The target is glutaredoxin from Arenimonas.

Target sequence: MYTTAVCPYCVAAKNFLKSRGAEWEEVRVDLDLEQRRQMMARTQRTSVPQIFVGETHVGGYDELVALDRAGGLKPLLEGQA

Starting minibinder sequence: SARLERLVDRYAEIVRAAKTAPEDEVMRDARETLRQIREEIGGDDGREMVRFLVAEAMSYLRDHSPELVRGFAALAN

Every structure and every effect on binding described here is computed, not measured.

The first design changes Ala12 to Val, Asp45 to Glu and Glu56 to Gln, and the binder is predicted to end up binding far worse. In the starting design, Ala12 rests against the target's Ala5 and Val6, Asp45 forms a salt bridge with target Arg37, and Glu56 hydrogen bonds to target Thr4. The variant cannot be placed reliably on the target, so the loss cannot be traced to any one of these modest changes.

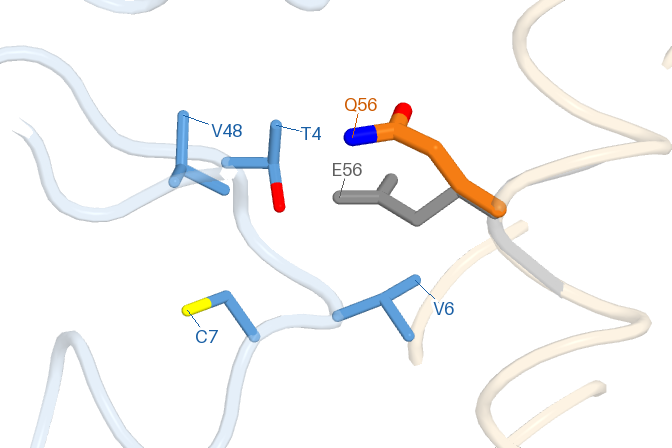
Glu56 to Gln, with the variant laid onto the earlier pose, showing the old side chain in gray, the new one in orange and target Thr4, Val6, Cys7 and Val48 in blue. In every panel, a dashed line is a polar contact in that particular model; a bond that most other predictions lack is treated as absent in the text.

With Asp9 to Ile, Val15 to Trp and Phe52 to Tyr, computed affinity declines steeply from that of the starting design. Isoleucine cannot keep Asp9's salt bridge to target Arg28. Tryptophan adds bulk where Val15 only grazes target Val6, and tyrosine adds a hydroxyl to a ring lying against target Thr4, Val29, Asp30 and Arg36. No dependable complex emerges to separate these effects.

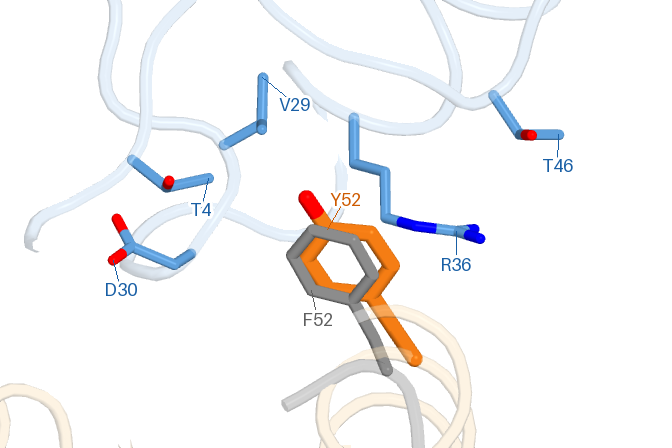
Phe52 to Tyr, with target Thr4, Val29, Asp30 and Arg36.

Changing Met49 to Arg and Tyr60 to Phe greatly weakens predicted affinity for the target. Met49 lies against target Asp30, Asp32 and Leu33, and Tyr60 against target Val6 and Pro8. Arginine might seem suited to the nearby aspartates, but it may cover the leucine less well than methionine does. The lost tyrosine hydroxyl could also matter, and the variant's binding geometry is too uncertain to decide.

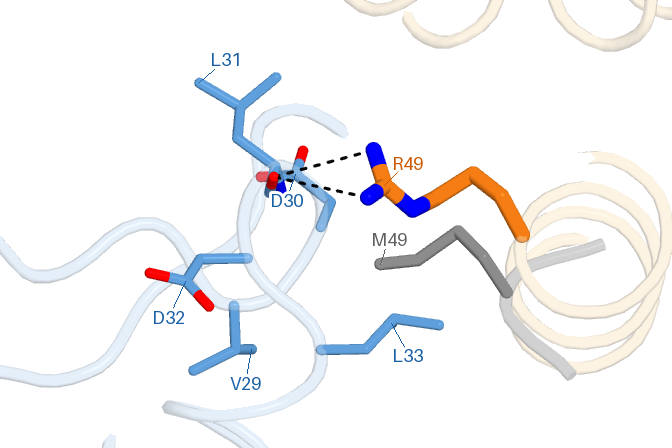
Met49 to Arg, beside the target stretch from Val29 to Leu33.

Carrying Asp9 to Trp and Glu56 to Gln, the binder is expected to be much weaker than the starting design. Both mutations remove a negative charge, one from the partner of target Arg28 and the other from the partner of target Thr4. Glutamine can still hydrogen bond, whereas tryptophan cannot form a salt bridge. That makes position 9 a reasonable suspect, though there is no trustworthy pose to check.

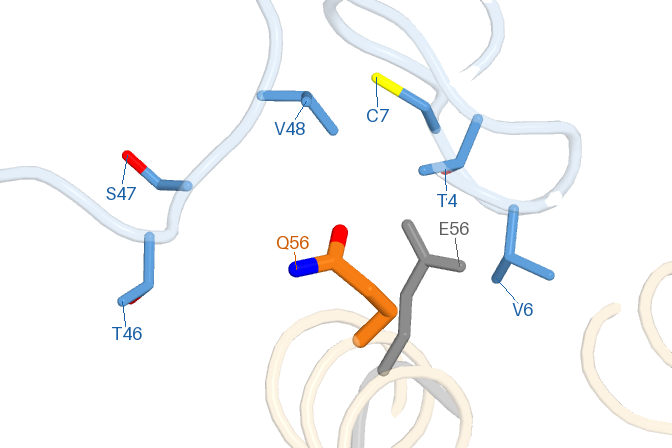
Glu56 to Gln, near target Thr4, Val6, Cys7 and Thr46 to Val48.

The design with Leu4 to Phe, Ala12 to Pro and Glu48 to Pro is a large predicted regression. The original residues touch target Leu31, the Ala5 and Val6 pair, and Leu33, respectively, and Glu48 also pairs with target Arg37. Proline lacks the backbone hydrogen that a helix needs, so placing it in the binder's first and third helices may disturb the fold. No clear binding mode is found, and the starting design remains the best so far.

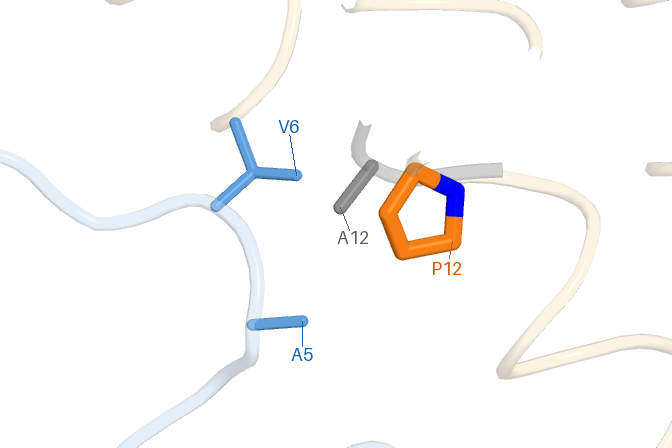
Ala12 to Pro, next to target Ala5 and Val6.

With Arg16 to Tyr, Glu23 to Arg and Glu56 to Thr, the binder ranks above the starting design in predicted binding. Arg16 only brushes target Ala5 and Val6, whereas Tyr16 lies against Val6 and hydrogen bonds to the target backbone at Ala5 and Cys7. Tyrosine suits such a loop, offering a ring to the nonpolar side chain and a hydroxyl to the main chain.

Thr56 keeps contact with target Val6 but gives up the hydrogen bond to Thr4, and Arg23 makes no lasting contact. Elsewhere, Met49 gains target Leu31 and Ala12 loses target Val6. Tyr16 offers a plausible explanation, but its effect is not isolated. All three mutations are carried forward.

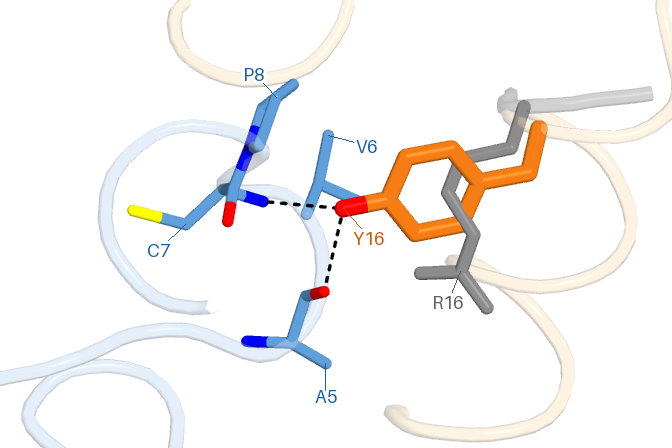
Arg16 to Tyr, with target Ala5, Val6, Cys7 and Pro8.

As for Val8 to Tyr and Asp9 to Gly, the modelled binder ends up binding far worse than the best design so far. Val8 fits against target Asp30 and Leu31, where a large ring may not find room. Glycine removes the salt bridge to target Arg28 and tends to loosen helices. Both explanations are inferences, since the variant has no well-defined position on the target.

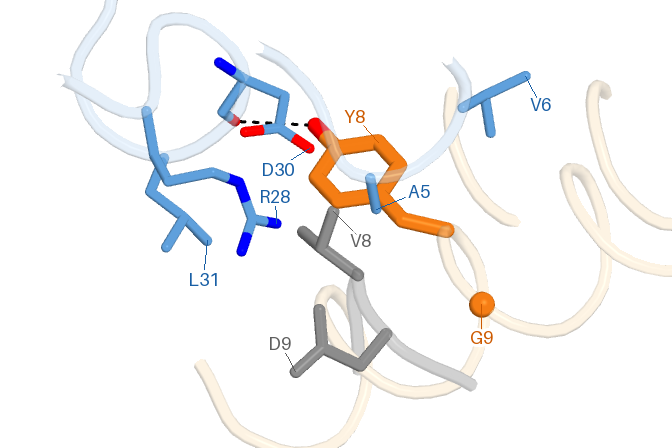
Val8 to Tyr and Asp9 to Gly, with target Ala5, Val6, Arg28, Asp30 and Leu31.

For the Ala12 to Arg and Tyr16 to Phe variant, computed affinity falls sharply relative to the best design so far. Phenylalanine lacks the hydroxyl needed for Tyr16's bonds to the backbone of target Ala5 and Cys7. Arginine puts a long, charged chain where a methyl group meets target Ala5. Either could be responsible, and the predicted complex is too unreliable to distinguish them.

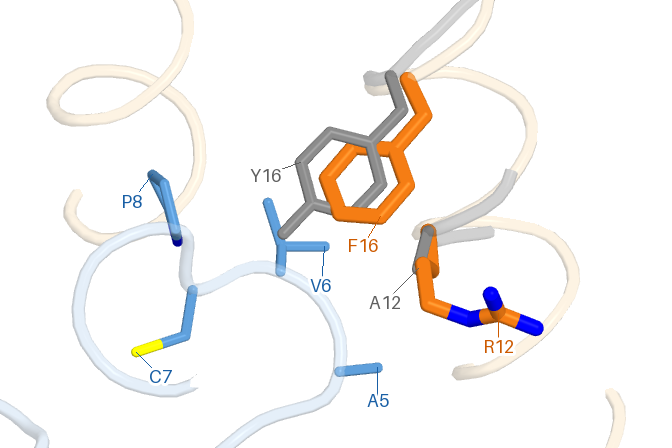
Tyr16 to Phe and Ala12 to Arg, beside target Ala5 to Pro8.

Changing Pro66 to Ala and Asn77 to Gln leaves predicted affinity about as it is. Position 66 lies in the binder's fourth helix and position 77 at the end of its chain. Neither engages the target consistently before or after mutation, which fits the neutral result. The mutations are not kept.

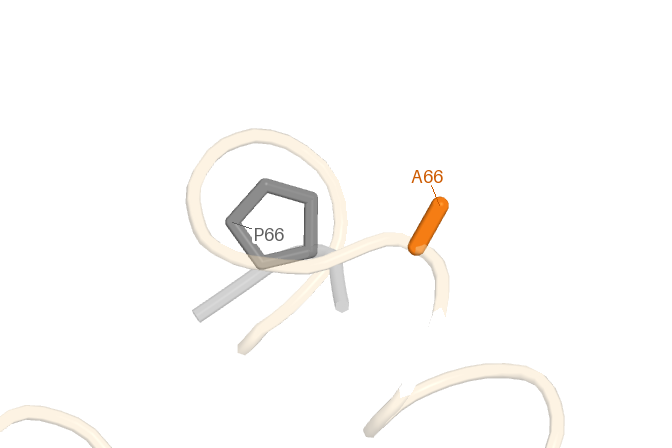
Pro66 to Ala, with the old binder laid onto the new pose and no target residue close enough to draw.

Carrying Ala2 to Met and Phe52 to Tyr, the binder is predicted to be stronger than the best design so far. Position 2 has no steady contact with the target in either form, and Tyr52 meets the same target residues as Phe52: Thr4, Val29, Asp30 and Arg36. A hydroxyl may suit this largely polar patch, but no new hydrogen bond appears, so the contacts do not explain the gain. Both mutations are kept. Tyr52 also appeared in a much poorer design earlier, a reminder that a combined result does not judge each mutation in it.

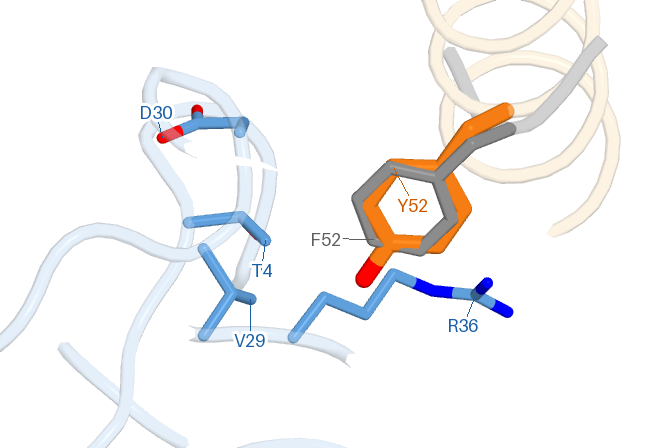
Phe52 to Tyr, among target Thr4, Val29, Asp30 and Arg36.

The design with Tyr16 to Arg and Tyr52 to Phe is a large computed regression from the best design so far. Arg16 hydrogen bonds to the backbone of target Ala5, but the bond to Cys7 and the packing against Val6 are gone. Position 52 keeps its neighbors. Since Met2, Arg23 and Thr56 remain, the comparison shows that at least one of the tyrosines matters, and the contacts point more clearly to Tyr16.

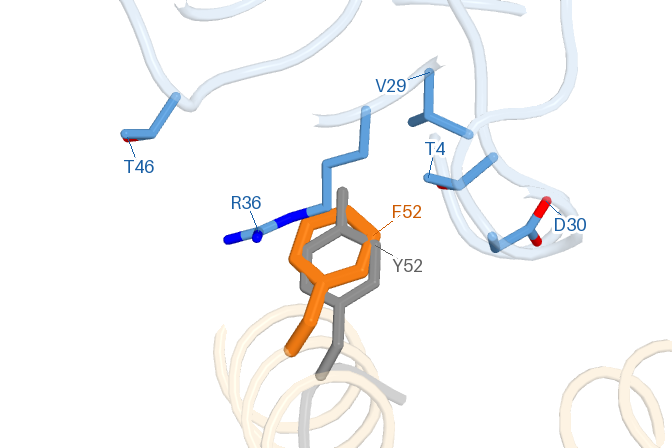
Tyr52 to Phe, with target Thr4, Val29, Asp30, Arg36 and Thr46.

With Leu4 to Phe and Leu53 to Asp, the binder ranks far below the best design so far in predicted binding. The contacts reveal little, as position 4 still meets target Leu31 and position 53 still skims target Asp30. Asp53 may repel that aspartate or destabilize the binder's third helix, and a poorer fit of Phe4 cannot be excluded.

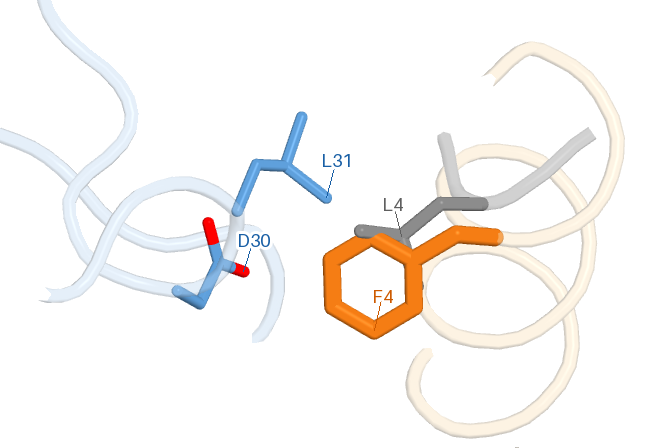
Leu4 to Phe, beside target Asp30 and Leu31.

As for Leu53 to His, Thr56 to Leu and Tyr60 to Met, the binder is predicted to bind about as well as before. His53 settles against target Asp30 and hydrogen bonds to its backbone, Leu56 reaches target Thr4 as well as Val6, and Met60 keeps target Val6 but loses Pro8. Elsewhere, Glu5 gains a salt bridge to target Arg28, Tyr11 meets target Val6 and Met49 meets target Asp32. Tyr16, however, loses its bond to target Ala5 and its contact with Val6. Gains and losses appear to cancel, and the mutations are not carried forward.

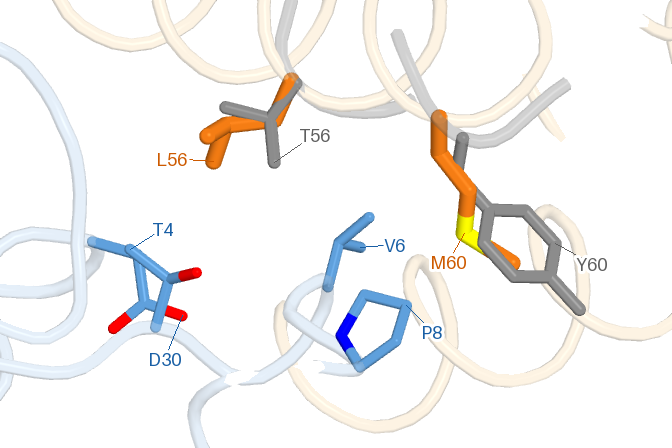
Thr56 to Leu and Tyr60 to Met, with target Thr4, Val6, Pro8 and Asp30.

For the Asp45 to Glu and Thr56 to Val variant, computed affinity improves over the best design so far. Glu45 makes only marginal contact with target Leu33, less than Asp45 did, while position 56 stays against target Val6. Valine has nearly the shape of threonine, with a methyl in place of the hydroxyl, so it may be a better partner for that nonpolar side chain. Neither mutation is tested alone, and both are kept.

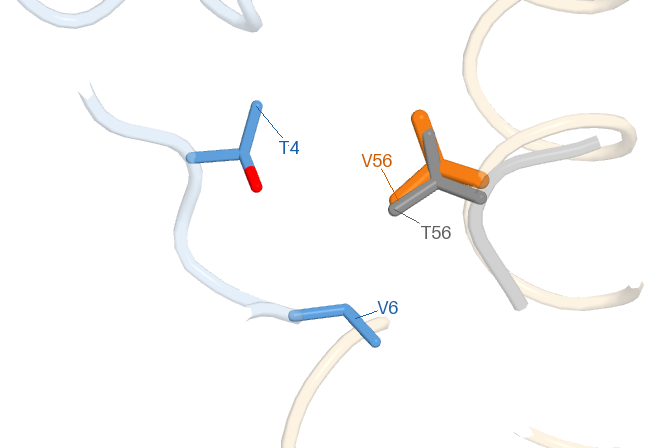
Thr56 to Val, next to target Thr4 and Val6.

Changing Val15 to Met and Glu45 to Ser greatly weakens modelled affinity. By now Val15 sits against target Val6. Methionine keeps that contact, but Tyr16 loses its own with Val6, suggesting that the longer chain crowds its neighbor. Ser45 also gives up the faint contact with target Leu33, and serine is less favorable in a helix than glutamate.

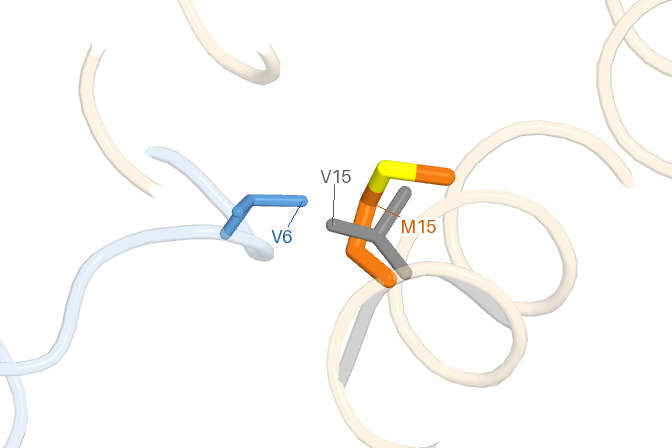
Val15 to Met, beside target Val6.

Carrying Glu48 to Asp, Val56 to Thr and Ser59 to Asp, the binder is expected to be weaker than the best design so far. The shorter Asp48 scarcely reaches target Leu33, which Glu48 lies against. Thr56 returns a hydroxyl to the contact with target Val6, and Asp59 adds a charge without engaging the target. The result fits a preference for valine at position 56, although the other mutations may share the cost.

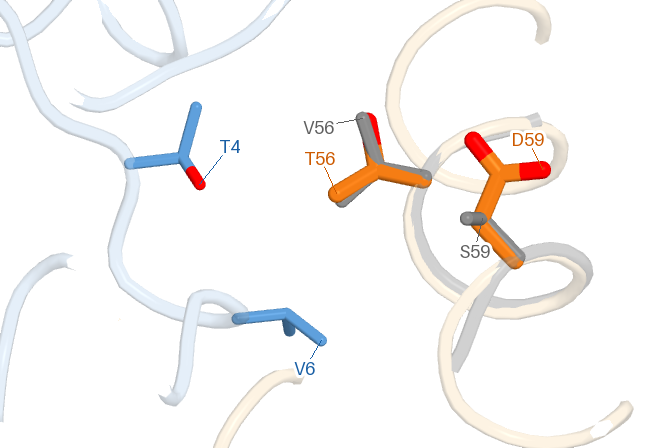
Val56 to Thr and Ser59 to Asp, with target Thr4 and Val6.

The best design overall carries Ala2 to Met, Arg16 to Tyr, Glu23 to Arg, Asp45 to Glu, Phe52 to Tyr and Glu56 to Val. It is predicted to bind far better than the starting design, and its interface is modelled with confidence.

Final sequence: SMRLERLVDRYAEIVYAAKTAPRDEVMRDARETLRQIREEIGGDEGREMVRYLVAVAMSYLRDHSPELVRGFAALAN

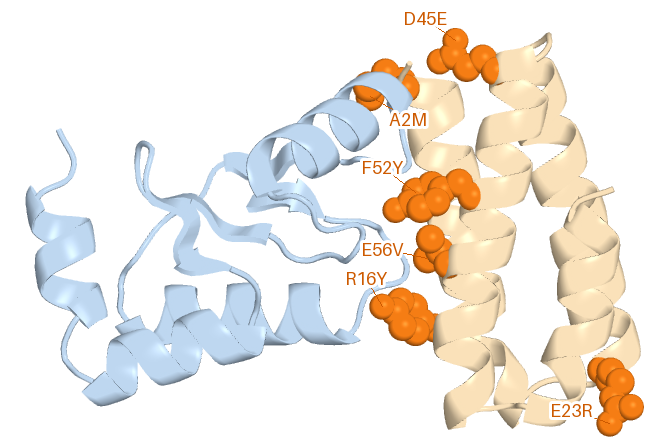
The whole final complex, with the target in pale blue, the binder in pale orange and the side chains that differ from the start as orange spheres.

The predictions favor a binder whose first and third helices cover the target's loop from Thr4 to Pro8 and its stretch from Arg28 to Arg36. At the loop, they favor tyrosine at binder position 16 to bond with the backbone, a small residue at 12, and Val15, Val56 and Tyr60 around target Val6. A compact nonpolar side chain appears sufficient at 56, with no need for a hydrogen bond to target Thr4. Along the other stretch, they favor Asp9 opposite target Arg28, Leu4, Val8 and Met49 around target Leu31, Glu48 reaching target Leu33, and Tyr52 spanning both regions.

The changes to avoid, each inferred from designs with several mutations, are removing the charge at position 9 or the tyrosine at 16, adding bulk at 8, 12 or 15, placing arginine at 49 or aspartate at 53, and putting proline or glycine into the contacting helices.